# Reading the interface between a minibinder and ribosomal protein uL13

The starting design is a helical minibinder of 94 residues that lies against large ribosomal subunit protein uL13, mainly through its second helix. None of these binders has been made or assayed, so all structures and outcomes are computed.

Target: MNKTVVPSLNTVERHWYVVDAENQCLGRLATEVASVLRGKNKPTYTPHLDTGDFVVVINADKVKVTGNKASDKLYRRHSGRPGGMKVETFAALQQRIPERIVEKAIKGMLPHNALGRQLFRKLKVYKGAEHPHGAQQPQPYQLNPSASIK

Starting design: MEELVEDIISKAEDYEKAVEEGDKEEMVILEVLLEEDAEHLEERAEEGDERARRYLRVLREFLEEVDRAFLGNGDKEEFLRIVREFLRRFRALQ

Modelled complex:
């Protein structure tokens, strides 16, 4: 009597969303974006199938981190030459490789198999506010929707 | 080489501290930086540096293991075991 309905991939409607990373906590951003990529917010969600949507992350260079790492932490960077050790603040690191940081955080929340690699291909991360996906008409996705007025 | 190896060890020690504190953001940041270090080691290994090749193998195994631990919903003790074994093996190559 009770039958599990497995959605056909041909019939899964896929949307495009744009997520603004500015002032968003890295961990929360990654969790929410991974959920959208996996389709966990959709009634068609099936854990073994790609039923999720595409996500464009903009302003990756403006994502926040918590604690003293945002202001006080110095990260070691090596140039590959003798005497080439450098240190950089999180702010400097964020200007240099923000896409890698956001991508790594999101990838860590996806399955590490063929499905996860397929889901990851639906993620597009950009340092600044511009992206080339206008033709897909991505809709704004609210990471921190507020129920309160204003 | 010695400076790069010392930097990798320092970042892995910071990774261990991040695990102890439950700071997953810091773990992600450090993994990205360690991936850059692996790229440097790979460049040296491609030029024939056998020390770089040995370091690279151990570092890549670490990065692969932490990725698997995230997939398996690894707990603090699993991540601690992984980074502590990495530090033991990496230091032994010095």
């Amino acid at each position: 009597m009770n039958k599990t309905v497995v959605p056909s991939l041909n019939t899964v409607e896929r949307h495009w969303y744009v997520v603004d990373a500015e002032n968003q906590c890295l961990g929360r951003l990654a969790t929410e974006v991974a959920s959208v990529l996996r389709g966990k917010n959709k009634p068609t969600y099936t854990p073994h199938l790609d039923t999720g949507d595409f996500v464009v992350v903009i302003n990756a260079d403006k994502v926040k981190v918590t604690g003293n790492k945002a202001s006080d932490k110095l990260y070691r960077r090596h140039s590959g030459r003798p005497g080439g050790m450098k240190v950089e603040t999180f702010a400097a690191l964020q200007q240099r490789i923000p896409e890698r940081i956001v991508e790594k955080a999101i990838k860590g929340m996806l399955p590490h198999n063929a499905l996860g690699r397929q889901l990851f291909r639906k993620l597009k991360v950009y340092k600044g506010a511009e992206h080339p996906h206008g033709a897909q008409q991505p809709q704004p996705y609210q990471l921190n929707p507020s129920a309160s007025i204003k | 080489m010695e400076e790069l190896v010392e930097d990798i060890i320092s970042k892995a020690e910071d990774y261990e501290k991040a695990v102890e504190e439950g700071d997953k953001e810091e773990m992600v940041i450090l993994e990205v930086l360690l991936e850059e270090d692996a790229e440097h080691l790979e460049e040296r290994a491609e030029e024939g540096d056998e020390r770089a090749r040995r370091y690279l193998r151990v570092l890549r195994e670490f990065l692969e293991e932490v990725d698997r631990a995230f997939l398996g919903n690894g707990d603090k003790e699993e991540f601690l075991r992984i980074v502590r074994e990495f530090l033991r093996r990496f230091r032994a190559l010095q």

Along binder helix 2, V28, I29, V32 and L33 meet a surface that includes target Y75, F90, L93 and K104, while the surrounding glutamates pair with target lysines and arginines. Helix 1 runs beside the target strand carrying R76 and H78. In the loop after helix 3, binder L71 reaches target P111 and H112.

## E3Q/L4Y

In helix 1, E3 hydrogen-bonds to the backbone of target G83, and L4 rests against target H78. This variant's predicted grip is about as tight as before, so the start remains the working design. Q3 only grazes target M85, while Y4 keeps the histidine contact, suggesting some tolerance at this end.

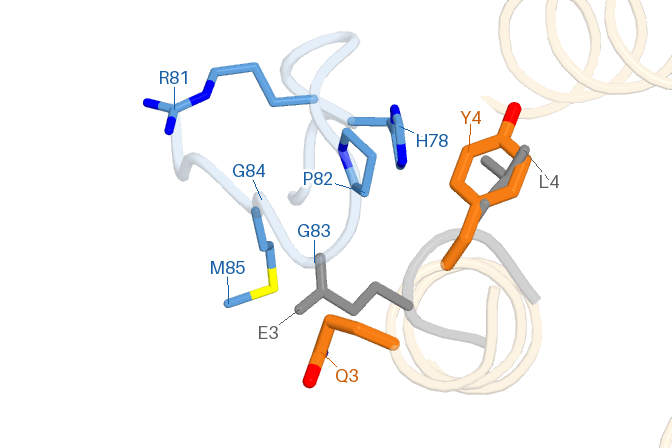
E3Q/L4Y near target H78, G83 and M85, with old side chains gray, new ones orange and target residues blue. In every panel, a dashed line is a polar contact in that particular model; only those that persist from model to model count as bonds in the text.

## V32L/E36W

In helix 2, V32 lies against target R100 and K104, and E36 forms salt bridges with target R96 and R100. The variant is predicted to perform far worse than the working design. L32 meets target I101 and K104, and W36 meets target R77, L93 and I97. This packing probably cannot repay the salt bridges lost from binder E36 and E39.

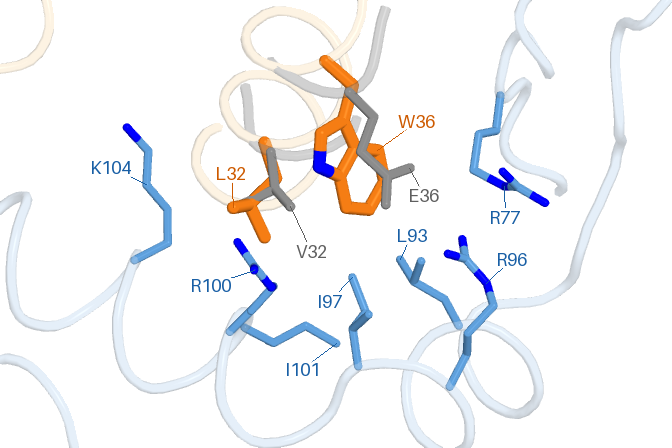
V32L/E36W among target R77, L93, R96, R100 and K104.

## K11W/L71Q

K11 in helix 1 hydrogen-bonds to the backbone of target R76, and L71 covers target P111 and H112. Carrying both substitutions, the binder is expected to attach far less firmly. No reliable bound arrangement emerges, so either change could be responsible.

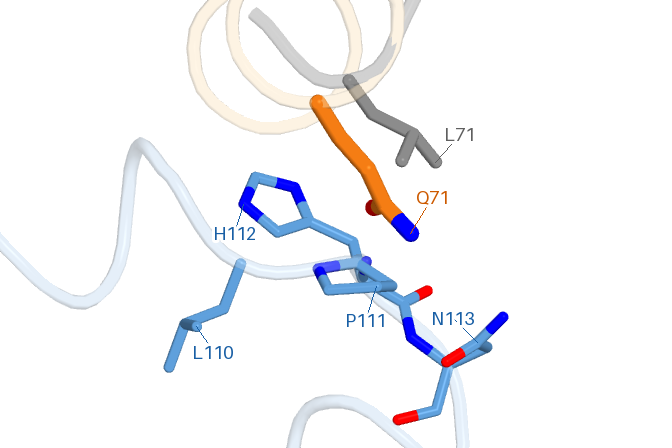
L71Q laid onto the earlier pose, near target P111 and H112.

## R68A/L71Q

The same loop substitution now accompanies a change to R68 in helix 3, which brushes target H112. By prediction, this variant may well bind far less tightly, and its placement is uncertain. Suspicion falls on the shared L71Q, since glutamine is a poorer partner than leucine for a proline ring, but neither variant isolates it.

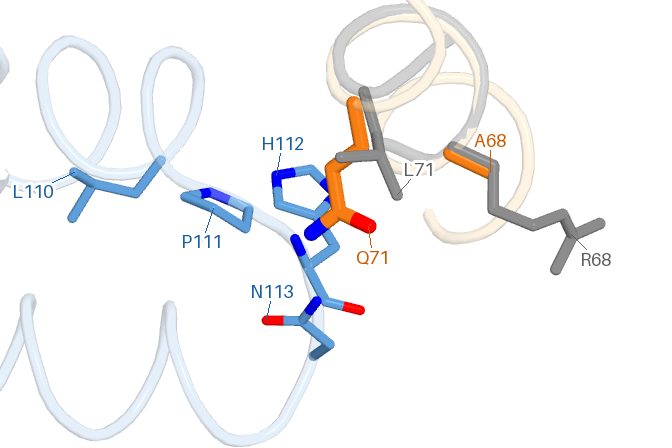
R68A/L71Q laid onto the earlier pose, beside target P111 and H112.

## E25Y/D67K

E25 in helix 2 touches target V65, hydrogen-bonds to target T66 and pairs with target K69. D67 in helix 3 pairs with target K104. Modelled binding deteriorates sharply. Y25 lies against target L26, T66 and F90 without those polar bonds, and K67 sits near the like charge of target K107. Both changes plausibly hurt.

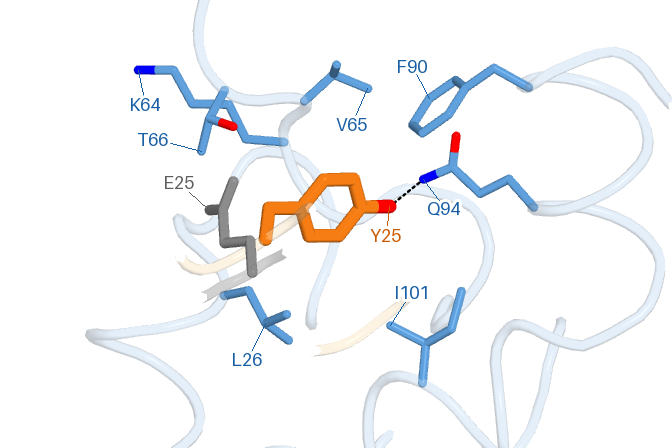
E25Y near target L26, T66 and F90.

## D7M/V32W

D7 in helix 1 forms a salt bridge with target R76, while V32 contacts target R100 and K104. The predicted grip is far looser than before. There is no dependable pose to inspect, though tryptophan may be too bulky for the valine's place.

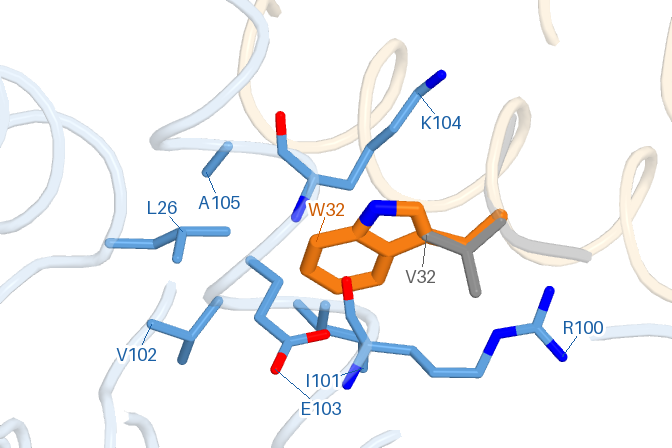
V32W laid onto the earlier pose, among target R100, I101 and K104.

## D14G/V32M

The same valine changes along with D14, a helix 1 partner of target K73. In the prediction, this variant performs far worse than the working design and finds no clear placement. Glycine removes a charge and may loosen the helix, while methionine may crowd the interface.

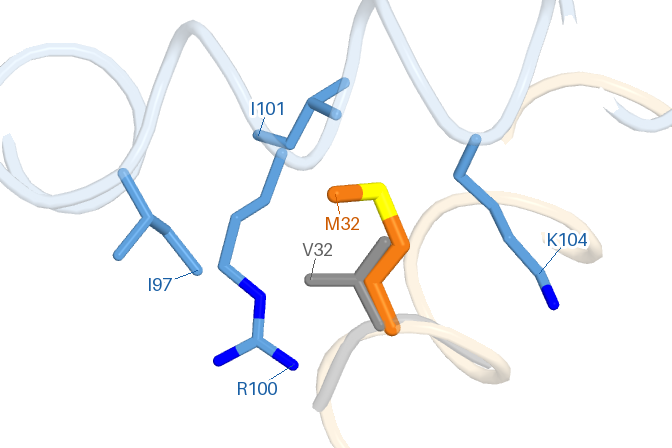
V32M laid onto the earlier pose, near target R100 and K104.

## K11H/L30E

K11 bonds to the backbone of target R76, and L30 in helix 2 leans on target Y75. With this pair, the binder is expected to attach more firmly, and it becomes the working design.

H11 keeps the backbone bond and adds packing against target R76. E30 still touches target Y75 and gains a salt bridge with target K73. Either gain could explain the result, which comes despite lost links from binder E36 to target R100 and from binder H40 to the backbone of target H78.

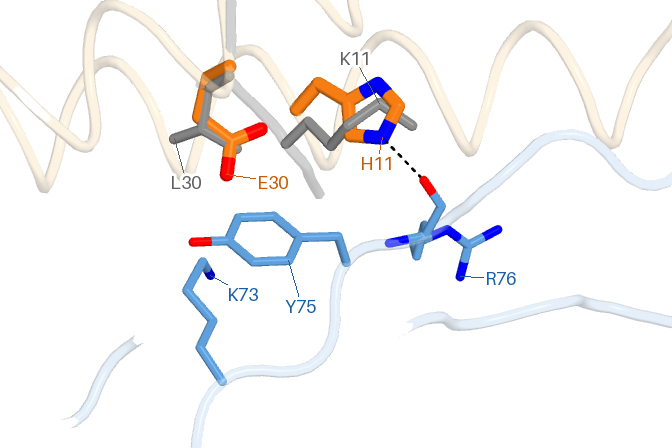
K11H/L30E beside target K73, Y75 and R76.

## E30N/E31Q

The new E30 pairs with target K73, and its neighbor E31 with target K104. As modelled, this variant may well bind far less tightly than the working design. Its pose is unresolved, but neutralizing two acids probably weakens attraction to this basic surface.

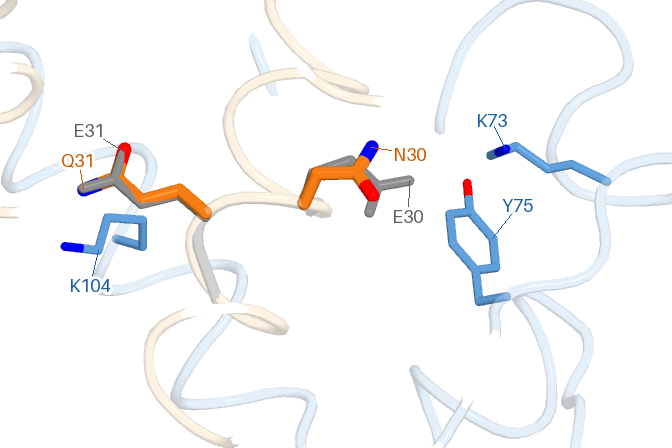
E30N/E31Q laid onto the earlier pose, with target K73, Y75 and K104.

## D14E/L71N

D14 pairs with target K73, while L71 now only skims target G108 and M109. Predicted binding deteriorates greatly, leaving no trustworthy pose. The contacts do not explain so large a drop, since one substitution preserves charge and the other alters a light contact.

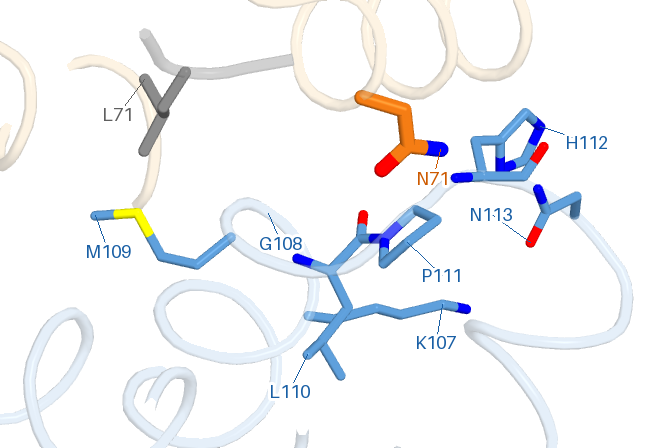
L71N laid onto the earlier pose, near target G108, M109 and P111.

## E26M/V28M

In helix 2, E26 pairs with target K73 and hydrogen-bonds to target Y75, while V28 sits against target K104 and A105. The computed grip is much looser. M28 keeps the valine's partners, whereas M26 touches target K69 and K73 without either polar bond. Losing the carboxylate is a likely cause, though bulk at position 28 may contribute.

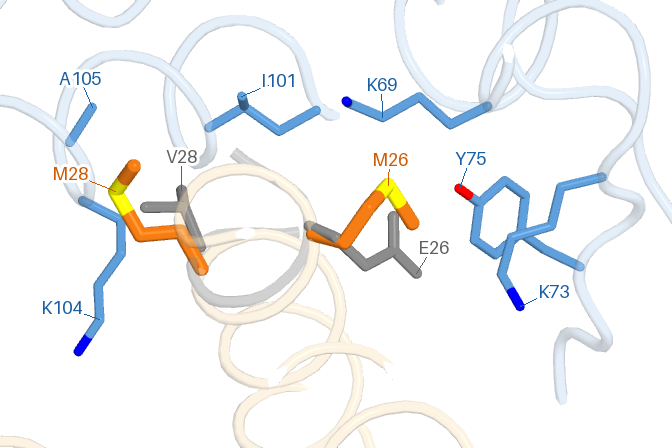
E26M/V28M with target K73, Y75, K104 and A105.

## D7E/E36N

D7 pairs with target R76 and bonds to the backbone of target H78, and E36 pairs with target R96. The variant is predicted to fare far worse than the working design, with no settled pose. Asparagine's missing charge or glutamate's extra length could be the reason.

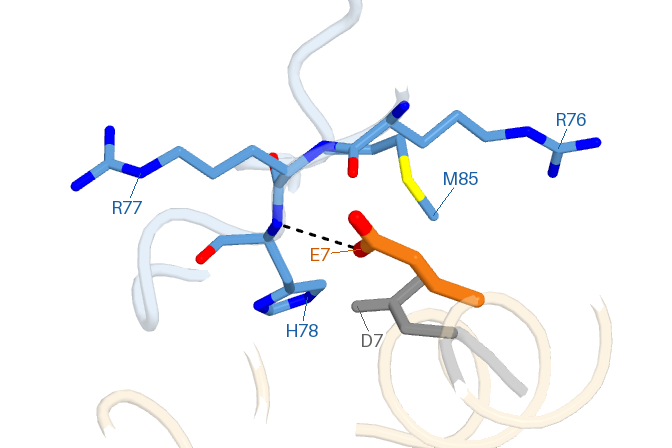
D7E near target R76, R77 and H78.

## D14W/E25L

D14 pairs with target K73, and E25 makes polar bonds to target T66 and K69. Carrying these substitutions, the binder is expected to attach less firmly. W14 and L25 still touch their respective lysines, but nonpolar contact apparently does not replace the salt bridges and hydrogen bonds.

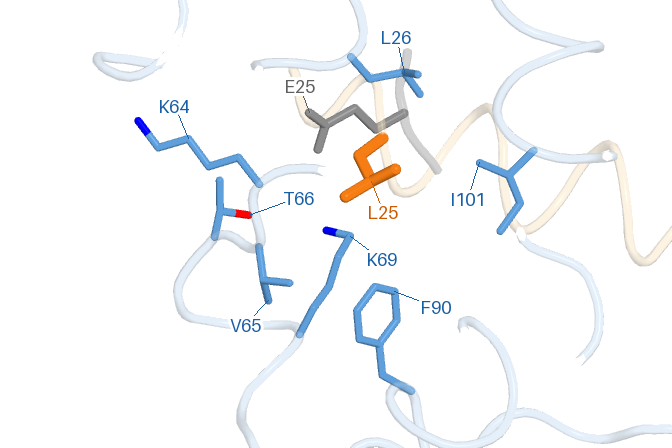
E25L beside target V65, T66 and K69.

## D7V/N73R

D7 engages target R76 and H78, while binder loop residue N73 has no lasting target contact. The prediction is that this variant may well bind more tightly, and it becomes the working design, retaining K11H/L30E.

V7 nestles against target R77, H78 and M85, and binder E3 gains a hydrogen bond to target H78. Some contacts lapse, including the bridge from binder E30 to target K73. Valine may suit this strand surface, but binder R73, though it has no steady partner, cannot be excluded as a contributor.

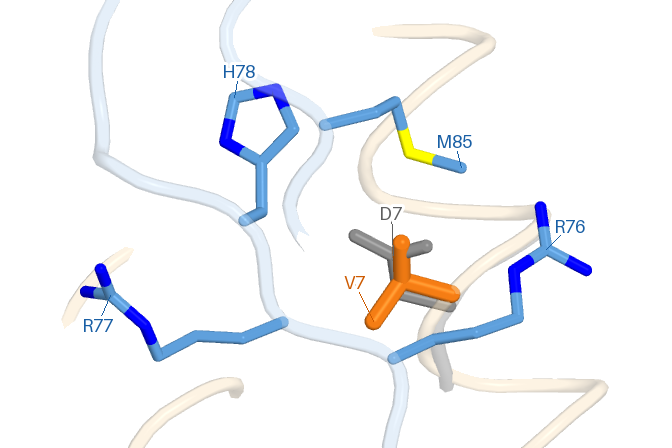
D7V with target R76, R77, H78 and M85.

## E25D/L33W

E25 bonds to target T66 and K69, and L33 in helix 2 contacts target Y75 and L93. Computed binding falls steeply, and no reliable pose appears. Aspartate may be too short to reach its partners, or tryptophan too large to fit.

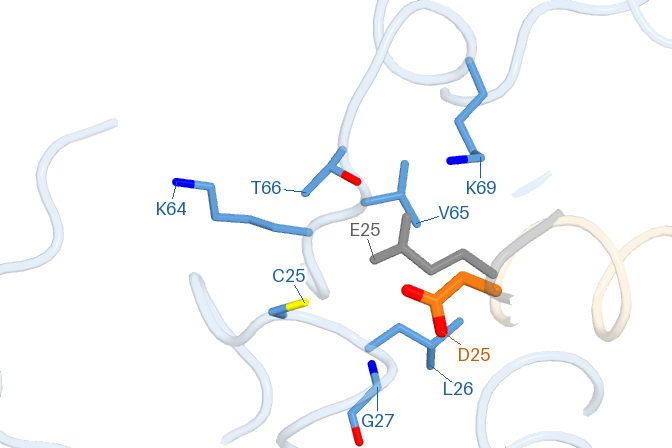
E25D laid onto the earlier pose, near target V65, T66 and K69.

## E43R/F70G

E43 in helix 2 has no consistent target contact, and loop residue F70 only brushes target G108. The predicted grip is tighter than before, so both substitutions join the working design.

Neither new residue adds a contact itself. Instead, binder G72 forms a backbone-to-backbone hydrogen bond with target G108, and binder R73 bonds to the backbone of target L110. Glycine may let the loop settle closer, although its effect is not separated from that of E43R.

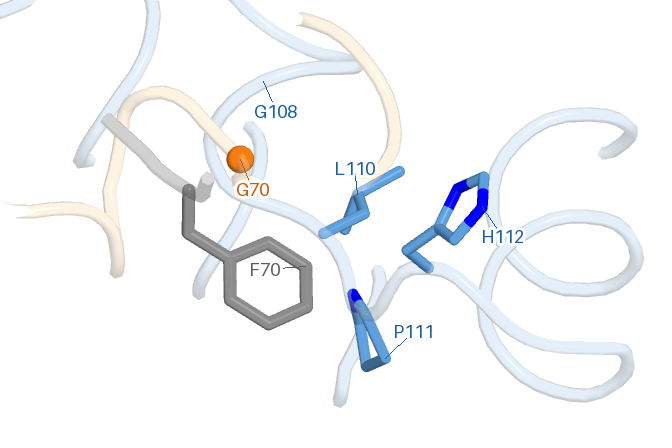
F70G beside target G108, L110, P111 and H112.

## What the target wants

The best design of the series carries D7V/K11H/L30E/E43R/F70G/N73R. It is predicted to bind far better than the start, with a confidently modelled interface.

Final design: MEELVEVIISHAEDYEKAVEEGDKEEMVIEEVLLEEDAEHLERRAEEGDERARRYLRVLREFLEEVDRAGLGRGDKEEFLRIVREFLRRFRALQ

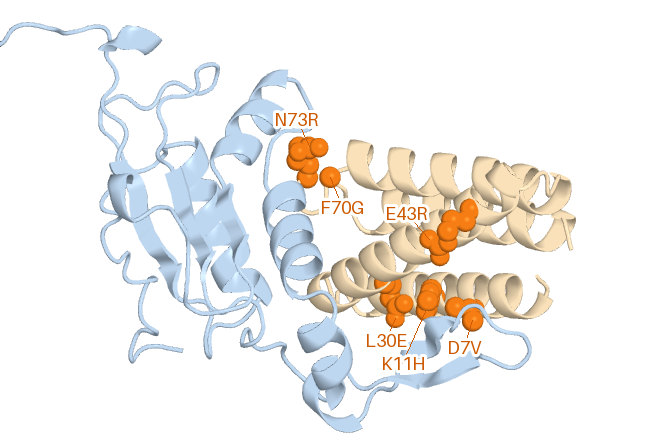
The whole final complex, with the target pale blue, the binder pale orange and side chains that differ from the start as orange spheres.

The predictions favor a central binder helix with modestly sized nonpolar side chains at 28, 29, 32 and 33, bordered by acids. Binder E25 serves target T66 and K69, binder D14 and E26 serve target K73, and binder E31, E35, E36 and E39 face target R96, R100 and K104.

At the edges, they favor binder valine at 7, histidine at 11 and glutamate at 30 along the target strand. They also favor a binder loop with G70, L71, G72 and R73 that can hydrogen-bond to the target backbone.

They disfavor enlarging binder V32 or L33, replacing E25, removing the central acids, or making L71 polar. Because every substitution comes paired with another, these preferences remain inferences, strongest where several variants agree.